# Minibinder design against an Rrf2 family transcriptional regulator

The binder covers a largely hydrophobic surface of an Rrf2 family transcriptional regulator from Ignavibacteriota. This surface comprises the target's N-terminal segment and the helix after it, an internal loop, and helices near the C-terminus. The 86-residue minibinder meets it with helices 1 and 3.

Target sequence: MASFFSKKCEYGLQAVIYLASKQENRLCSAKEISEELNIPKEFISKILQDLTDKGIIFSRKGRDGGFKLAINADEIKLIDIIKAVDGLDIFKRCILGFHNCKNFKKCFLQDEWQNILNQTYNMLSNETVGNFRERIYHT

Starting binder: GPLVLIILLEVSILNKIVKFLEEIKRGFGLGKEFKKLIREYRKVQKELLKAIDNNASDKKLQKLFDKLDKLVEKMQKIVEKAVKKR

Computed backbone of the complex, before any changes:
């Protein structure tokens, strides 16, 4: 199986957690984020745009511009980042292969698989960026 | 940094998926190939958690995680074939 999260999602989660580690009013350039996280600049720039469009990140254009969290890290749920970057279709996938399954109801194990997806969704809905930030800086 | 926490999150999800695949495959008989993949998954997972505890580089952690992910993909393909036969 491919990873549960797309690379775009993984990088989006990392970017938001990185920004949460910085001073609240400091703007970080796409170049800084790219270099610190070892993510191609063009890729991370697109992700930052998606996050800005959904109100998770604030952006300012120009030479001294950059990105910062638009919302308090304690109020950003991990599910919000996934939704902003990839949408929620990952929680509607058929068990076999994580493909777009036209009819989940025809998979004979759909109810058990849906329970796993629901548990995962609930976990991501109850976890915040602030909690992850605290774990990073206390270890 | 942030990679360690994302890997831990993803491993917790992979563990649920592996448990589910094992339950399905048990209904068809596990078989040597699937049992070998389960053993290797557990071995690599232990190596990954130890590497995290030892503050290994992000590159090493990513490599170990990628190995786990490929093992799950192999398990999933075996289960898919078994399900399609019936």
């Amino acid at each position: 199986m491919a990873s549960f999260f797309s690379k775009k999602c993984e990088y989006g989660l990392q970017a938001v957690i990185y920004l949460a580690s910085k001073q609240e009013n400091r703007l970080c350039s796409a170049k800084e984020i790219s270099e610190e996280l070892n993510i191609p600049k063009e890729f991370i720039s697109k992700i930052l745009q998606d996050l800005t469009d959904k109100g998770i990140i604030f952006s300012r254009k120009g030479r001294d511009g950059g990105f910062k969290l638009a919302i308090n890290a304690d109020e950003i749920k991990l599910i919000d980042i996934i939704k902003a970057v990839d949408g929620l279709d990952i929680f509607k996938r058929c068990i076999l292969g994580f493909h777009n399954c036209k009819n989940f109801k025809k998979c004979f194990l759909q109810d058990e698989w849906q329970n796993i997806l629901n548990q995962t969704y609930n976990m991501l809905s109850n976890e915040t960026v602030g909690n992850f930030r605290e774990r990073i800086y206390h270890t | 940094g942030p990679l360690v926490l994302i890997i831990l999150l993803e491993v917790s999800i992979l563990n649920k998926i592996v448990k589910f695949l094992e339950e399905i495959k048990r209904g068809f008989g596990l078989g040597k190939e699937f049992k070998k993949l389960i053993r290797e998954y557990r071995k690599v997972q232990k190596e990954l958690l130890k590497a995290i505890d030892n503050n290994a580089s992000d590159k090493k952690l990513q490599k170990l995680f990628d190995k786990l992910d490929k093992l799950v993909e192999k398990m999933q393909k075996i289960v898919e074939k078994a399900v399609k036969k019936r």

All structures and binding effects described here are computed predictions, not measurements. Each design is built on the incumbent, the best binder so far, and compared with it. Residues belong to the binder unless marked as the target's.

## 1. L3N/L5E

On helix 1, L3 grazes target Q14, and L5 rests against target F132 and I136. The design is inferior by the score. Both new residues keep those neighbors, but E5 brings a carboxylate to a nonpolar patch, which is the likelier cost.

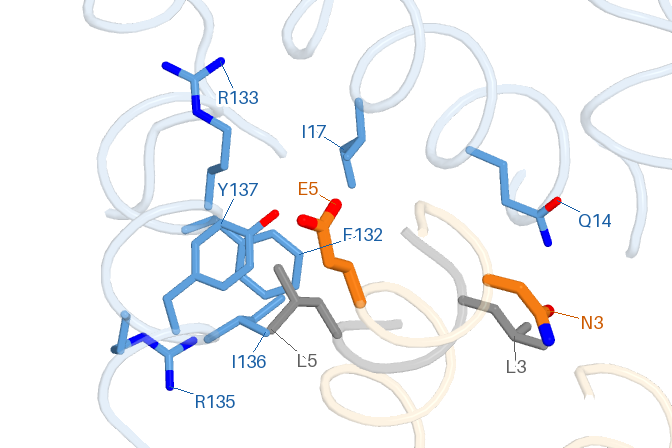
L5E and L3N near target Q14, F132 and I136, with old side chains in gray, new ones in orange and target residues in blue. Each close-up shows one of several predicted models, with close polar atoms joined by dashes; a bond that most other predictions lack is treated as absent in the text.

## 2. P2D/I13L/F20L

All three sites lie on helix 1. P2 contacts target Q14, I17 and L37; I13 contacts target F4, F5, T120 and M123; and F20 lies among target I95, E112, W113 and I116. Together the replacements are expected to reduce affinity. D2 retains only target I17, L13 loses target M123, and L20 adds target L109 but lacks the aromatic ring. Poorer nonpolar packing at any of these sites could be responsible.

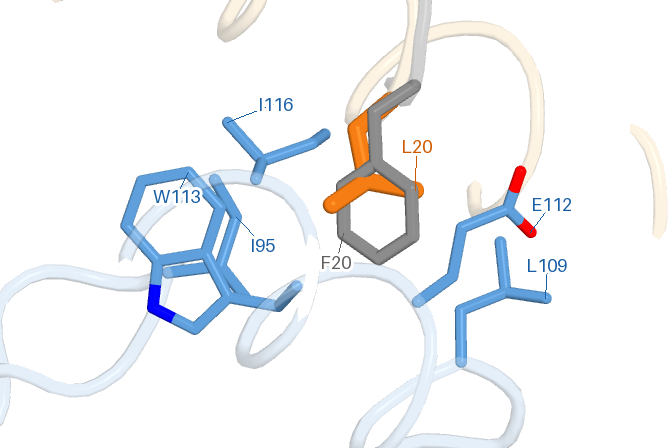
F20L among target I95, L109, E112, W113 and I116.

## 3. L3V/E73N

L3 only brushes target Q14, and E73 on helix 3 has no stable partner. The pair is predicted to be tolerated, with no clear gain, so the incumbent stays. V3 still brushes target Q14, and N73 lightly meets target M1 and A2. Such marginal contacts probably matter little.

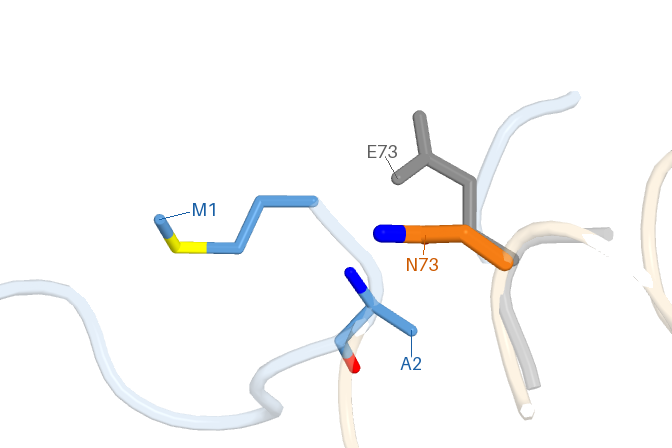
E73N beside target M1 and A2.

## 4. D69L/V79A

On helix 3, D69 lies against target A2 and S3 and hydrogen-bonds to the serine, including its backbone. V79 skims target L96. This design is superior by the score and becomes the incumbent, carrying both replacements forward.

L69 rests on target S3 without the hydrogen bonds, and A79 makes no lasting contact, so the contacts offer no obvious explanation. Leucine may avoid the cost of desolvating an aspartate, and both new residues favor helices, but neither is tested alone.

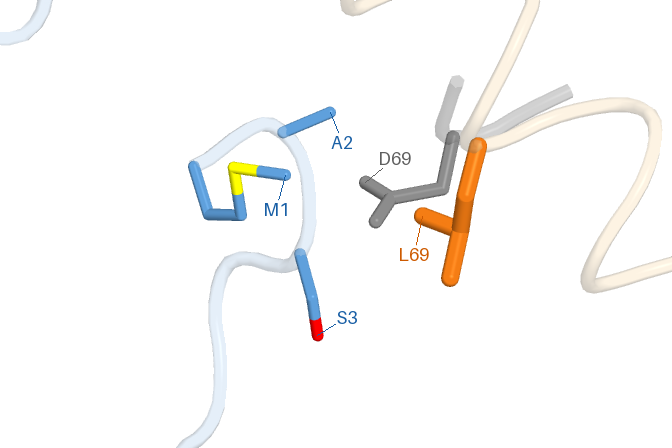
D69L beside target M1, A2 and S3.

## 5. L3T/E73L

In the new incumbent, L3 sits against target Q14 and E73 against target M1. Replacing them is predicted to be severely damaging. T3 loses its contact, and L73 only grazes target M1 and A2. Since asparagine is tolerated at 73, a polar group may suit this spot beside the target's N-terminus, though the small contact changes hardly explain so large a drop.

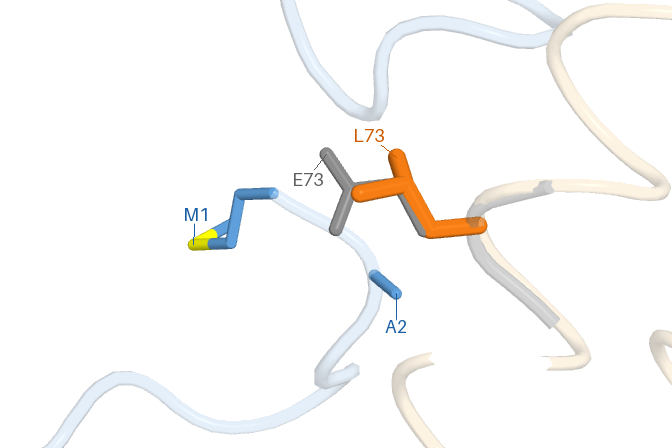
E73L next to target M1 and A2.

## 6. L3T/L14F/K16R

Along helix 1, L3 contacts target Q14, L14 has no regular partner, and K16 brushes target I116 and Q119. The result is inferior by the score. T3 again leaves target Q14, F14 reaches target S3, and R16 extends its light contacts to target T120 and M123. These additions may be too slight to offset the losses, which include K84's contact with target F98.

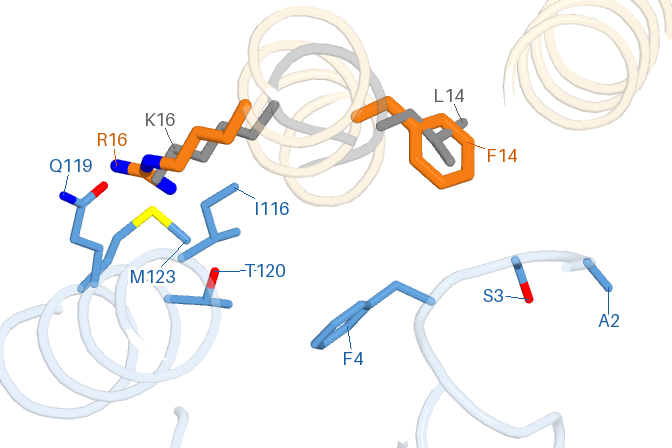
K16R and L14F near target S3, I116, Q119, T120 and M123.

## 7. L3Y/I13P

L3 leans on target Q14, while I13 fits among target F4, F5, T120 and M123. The design is expected to reduce affinity sharply. Y3 hardly reaches its partner, and P13 keeps only target F4. Proline is the probable cause, because it gives up central packing and lacks the amide hydrogen needed in the middle of a helix.

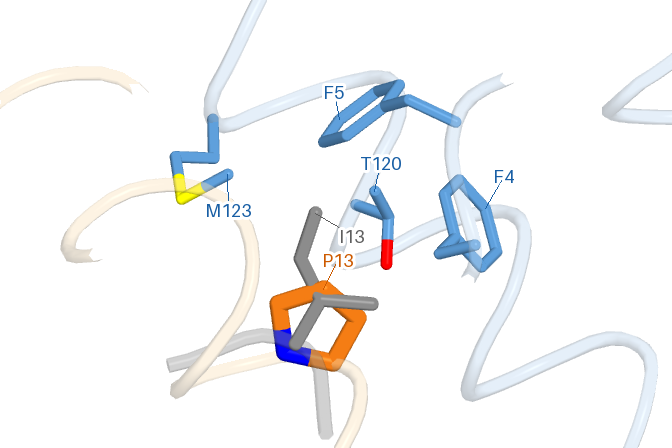
I13P facing target F4, F5, T120 and M123.

## 8. E10D/I13M/Q76W

E10 contacts target F5 and sits near the like-charged target E10. I13 occupies its hydrophobic site, and Q76 on helix 3 hydrogen-bonds to the backbone of target I95. By the score, this design is far inferior. No reliable bound arrangement emerges, so new contacts cannot be assigned. The bulk of tryptophan or the altered shapes at 10 and 13 could each disturb the fit.

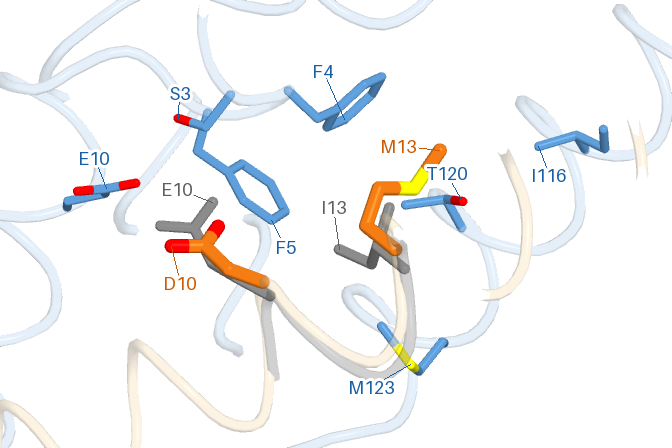
I13M and E10D with target F4, F5, E10, T120 and M123.

## 9. L5A/L69W

L5 now touches target I17, F132, R133 and I136, and L69 touches target S3. The combination is predicted to be damaging. A5 loses target I17 and R133, while W69 adds target A2. Alanine probably underfills the patch, although an awkwardly large tryptophan could also contribute.

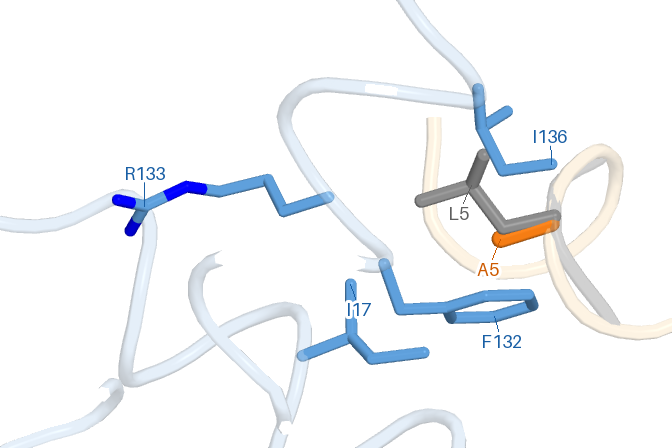
L5A near target I17, F132, R133 and I136.

## 10. L9F/E80Y

L9 on helix 1 nestles among target F5, M123, L124 and F132. E80 on helix 3 contacts target L96 and F98 and hydrogen-bonds to the backbone of target G97. These replacements are expected to reduce affinity greatly. Both rings keep the packing partners, but Y80 lacks the hydrogen bond. I13 also loses target F5 and P2 loses target Y18, suggesting that F9 nudges helix 1 out of place.

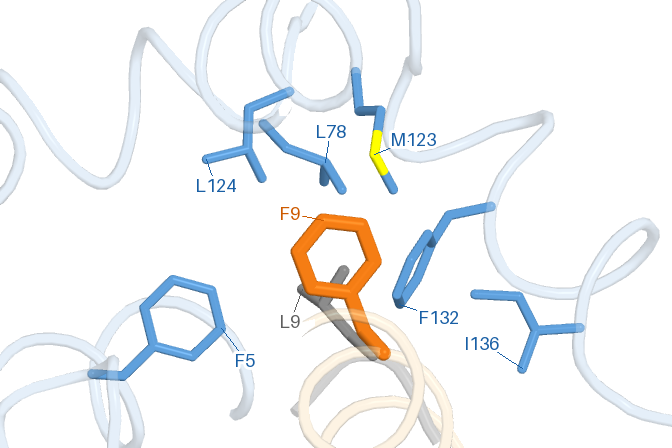
L9F among target F5, M123, L124 and F132.

## 11. E10V/F65R

E10 lies against target F5, close to target E10, which F65 on helix 3 just grazes. The design is inferior by the score. V10 keeps target F5 and removes the like-charge pairing. R65 forms a salt bridge with target E10 but also approaches the positive target K7. That repulsion, or valine's modest helix propensity, may outweigh the gains.

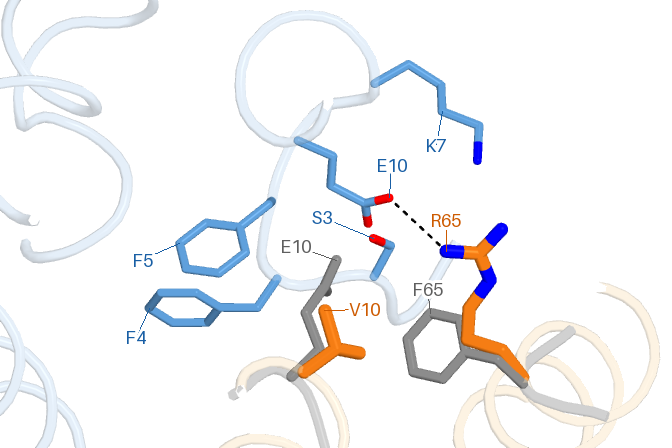
E10V and F65R near target F5, K7 and E10.

## 12. L3F/L9F/E10L

L3 contacts target Q14, L9 fills the pocket lined by target F5, M123, L124 and F132, and E10 adjoins target F5 and E10. The set is predicted to be highly damaging. The complex cannot be modelled with confidence, so contacts give no explanation. Crowding by F9 would be consistent with design 10.

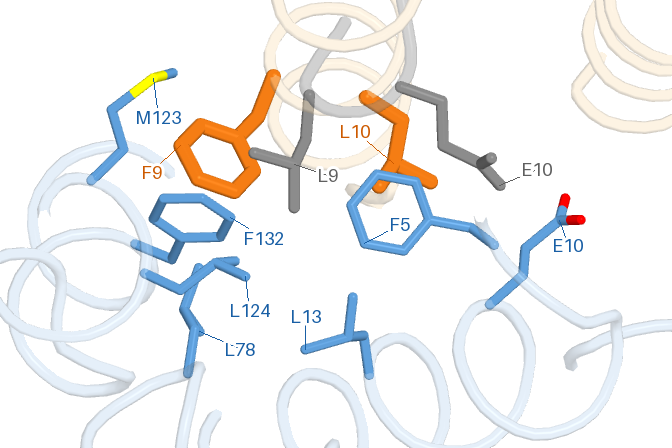
L9F and E10L with target F5, E10, M123, L124 and F132.

## 13. L9F/E10L/I24V

L9 and E10 share target F5 as a partner, and I24, farther along helix 1, contacts target L109. A large reduction in affinity is expected. L10 and V24 keep target F5 and L109 respectively, while F9 leaves target F5 for target L78 and E127. P2 loses target Q14, I17 and Y18. The ring again seems to unseat the start of the helix, though L9F never appears alone.

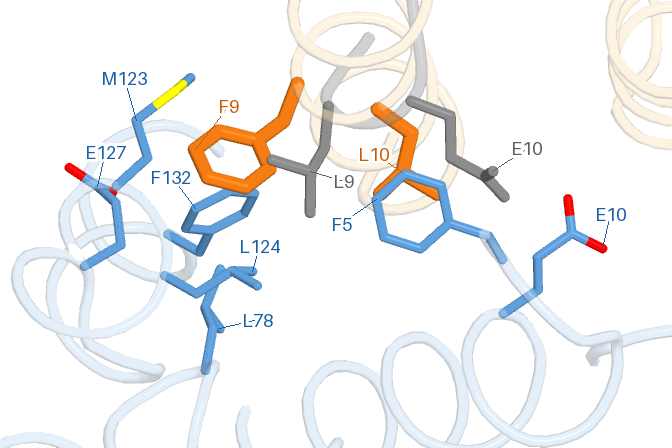
L9F and E10L near target F5, L78, M123, E127 and F132.

## 14. E10A/I17M

E10 sits by target F5 and E10, and binder I17 on helix 1 rests on target W113. This pair is inferior by the score. M17 adds target I95, but A10 has no consistent contact and I13 loses target M123. Glutamate's packing may be worth more than its apparent repulsion costs.

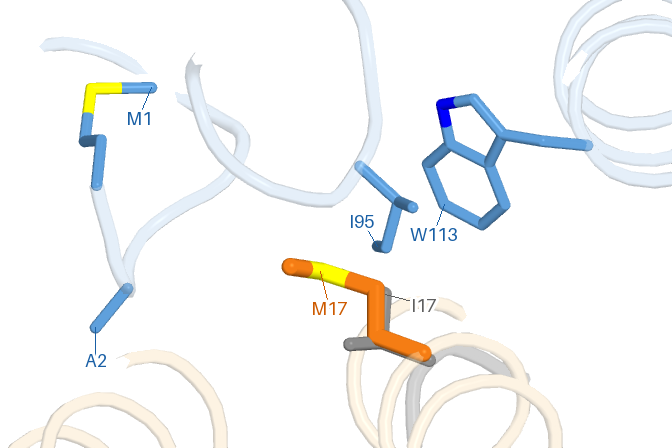
I17M beside target I95 and W113.

## 15. I17D/L69H/Q76R

I17 contacts target W113, L69 contacts target S3, and Q76 hydrogen-bonds to the backbone of target I95. The replacements are predicted to be very damaging. H69 gains a hydrogen bond to the backbone of target A2, but R76 loses glutamine's bond and merely skims target L96. D17 only brushes target W113 and I116, and placing its charge among nonpolar groups is probably costly.

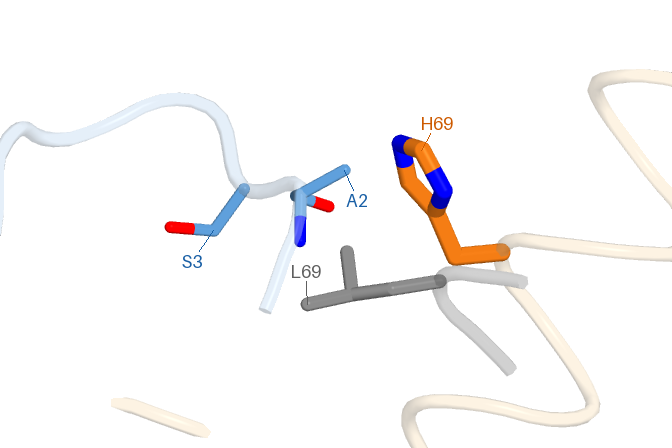
L69H beside target A2 and S3.

## 16. E10D/Q76F

E10 touches target F5 and E10, and Q76 bonds to the backbone of target I95. The design ranks far inferior by the score. The binder shifts, with D10 hydrogen-bonding to target S3 and the backbone of target F4, and F76 lying against target I95, L96 and F108. I13 loses target M123 and K84 loses target F98, so the new contacts seem to come at the expense of the original fit.

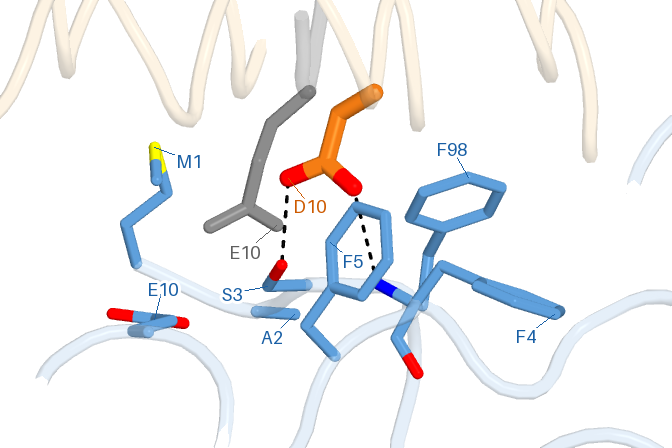
E10D near target S3, F4, F5 and F98.

## 17. P2A/L5Y/F20L

P2 covers target Q14, I17, Y18 and L37; L5 covers target I17, F132, R133 and I136; and F20 meets target I95, E112, W113 and I116. Affinity is expected to fall. A2 keeps only target I17 and Y5 only target F132, while L20 again adds target L109. Thinner packing at the start of helix 1 is a plausible cause, though F20L, shared with design 2, may contribute.

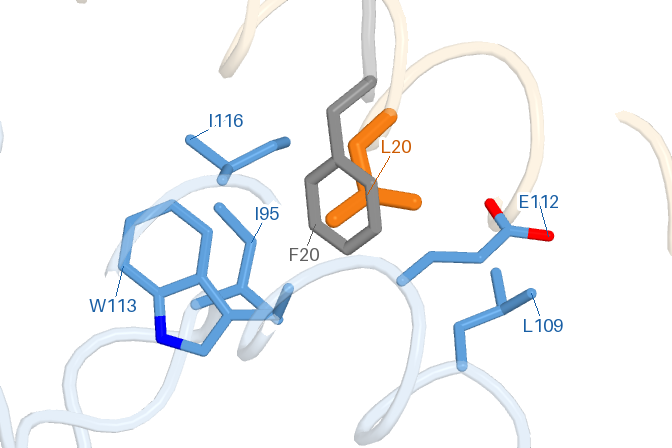
F20L with target I95, L109, E112, W113 and I116.

## 18. E23M/L69M/K84L

E23 on helix 1 has no persistent contact, L69 touches target S3, and K84 near the end of helix 3 touches target F98. The score is essentially unchanged, and the incumbent remains. M23 reaches target E112, M69 keeps target S3, and L84 moves to target N103. Small gains and losses may cancel, and methionine appears to be an adequate substitute at 69.

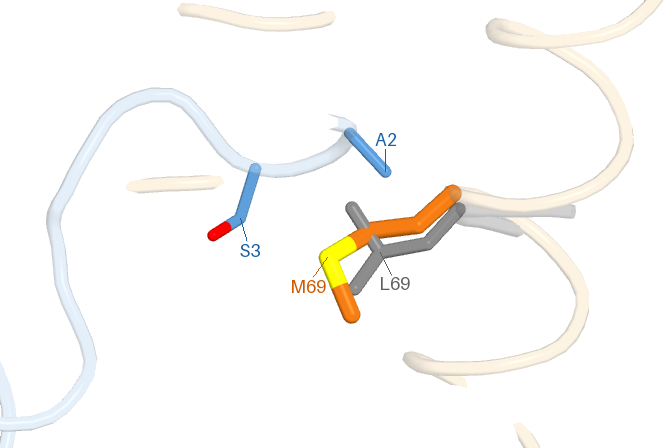
L69M next to target A2 and S3.

## 19. S12K/G27I/E73D

On helix 1, S12 grazes target M123 and G27 has no stable contact. On helix 3, E73 rests against target M1. The combination is predicted to be advantageous and becomes the incumbent.

K12 hydrogen-bonds to target T139, I27 lies against target K105 and F108, and D73 adds a hydrogen bond to the backbone of target M1. F28 also reaches target L109, although Q76 loses its bond to target I95. Extending the interface at its edges probably helps, as may replacing a helical glycine, but no single replacement can take the credit.

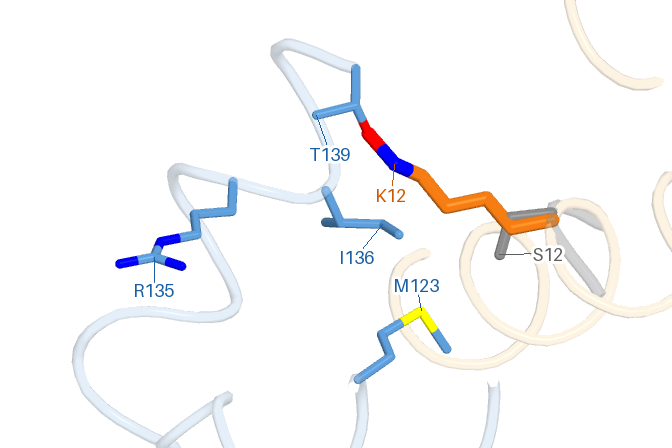
S12K near target M123, R135, I136 and T139.

## The resulting binder

Design 19 is the best overall, carrying S12K/G27I/D69L/E73D/V79A. It is far superior to the start by the score, and its interface is predicted with confidence.

Final binder: GPLVLIILLEVKILNKIVKFLEEIKRIFGLGKEFKKLIREYRKVQKELLKAIDNNASDKKLQKLFDKLLKLVDKMQKIAEKAVKKR

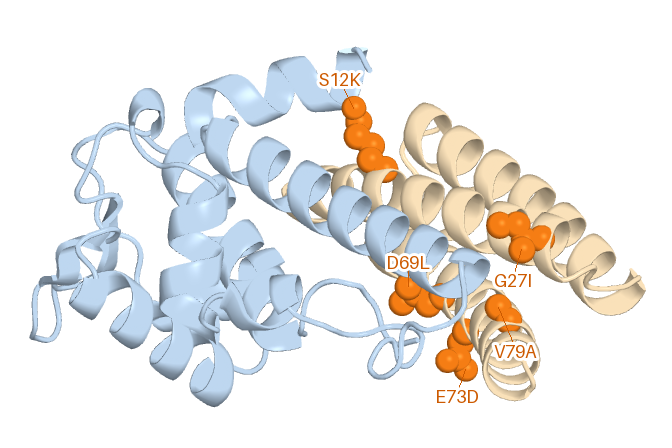
The final complex, with the target pale blue, the binder pale orange and side chains that differ from the start as orange spheres.

## What this target wants from a binder

The predictions favor a continuous nonpolar stripe along helix 1. P2 covers target Q14, I17, Y18 and L37. Medium-sized aliphatic residues, L5, L9 and I13, fill the surface around target F5, M123 and F132. I17, aromatic F20, I24 and I27 continue the stripe across target W113, L109 and F108.

At the edges, the predictions favor polar groups that can hydrogen-bond, such as K12 toward target T139 and D73 toward target M1. Leucine or methionine suits 69. Glutamate at 10, glutamine at 76 and glutamate at 80 are best kept, since every design replacing them fares worse, even when it removes the like-charge pairing at 10.

Replacements to avoid are charges at 5 or 17, alanine at 5, proline at 13, phenylalanine at 9, leucine at 73 and aromatic rings at 76. Because every design combines replacements, these preferences are inferences, best supported where the same pattern recurs.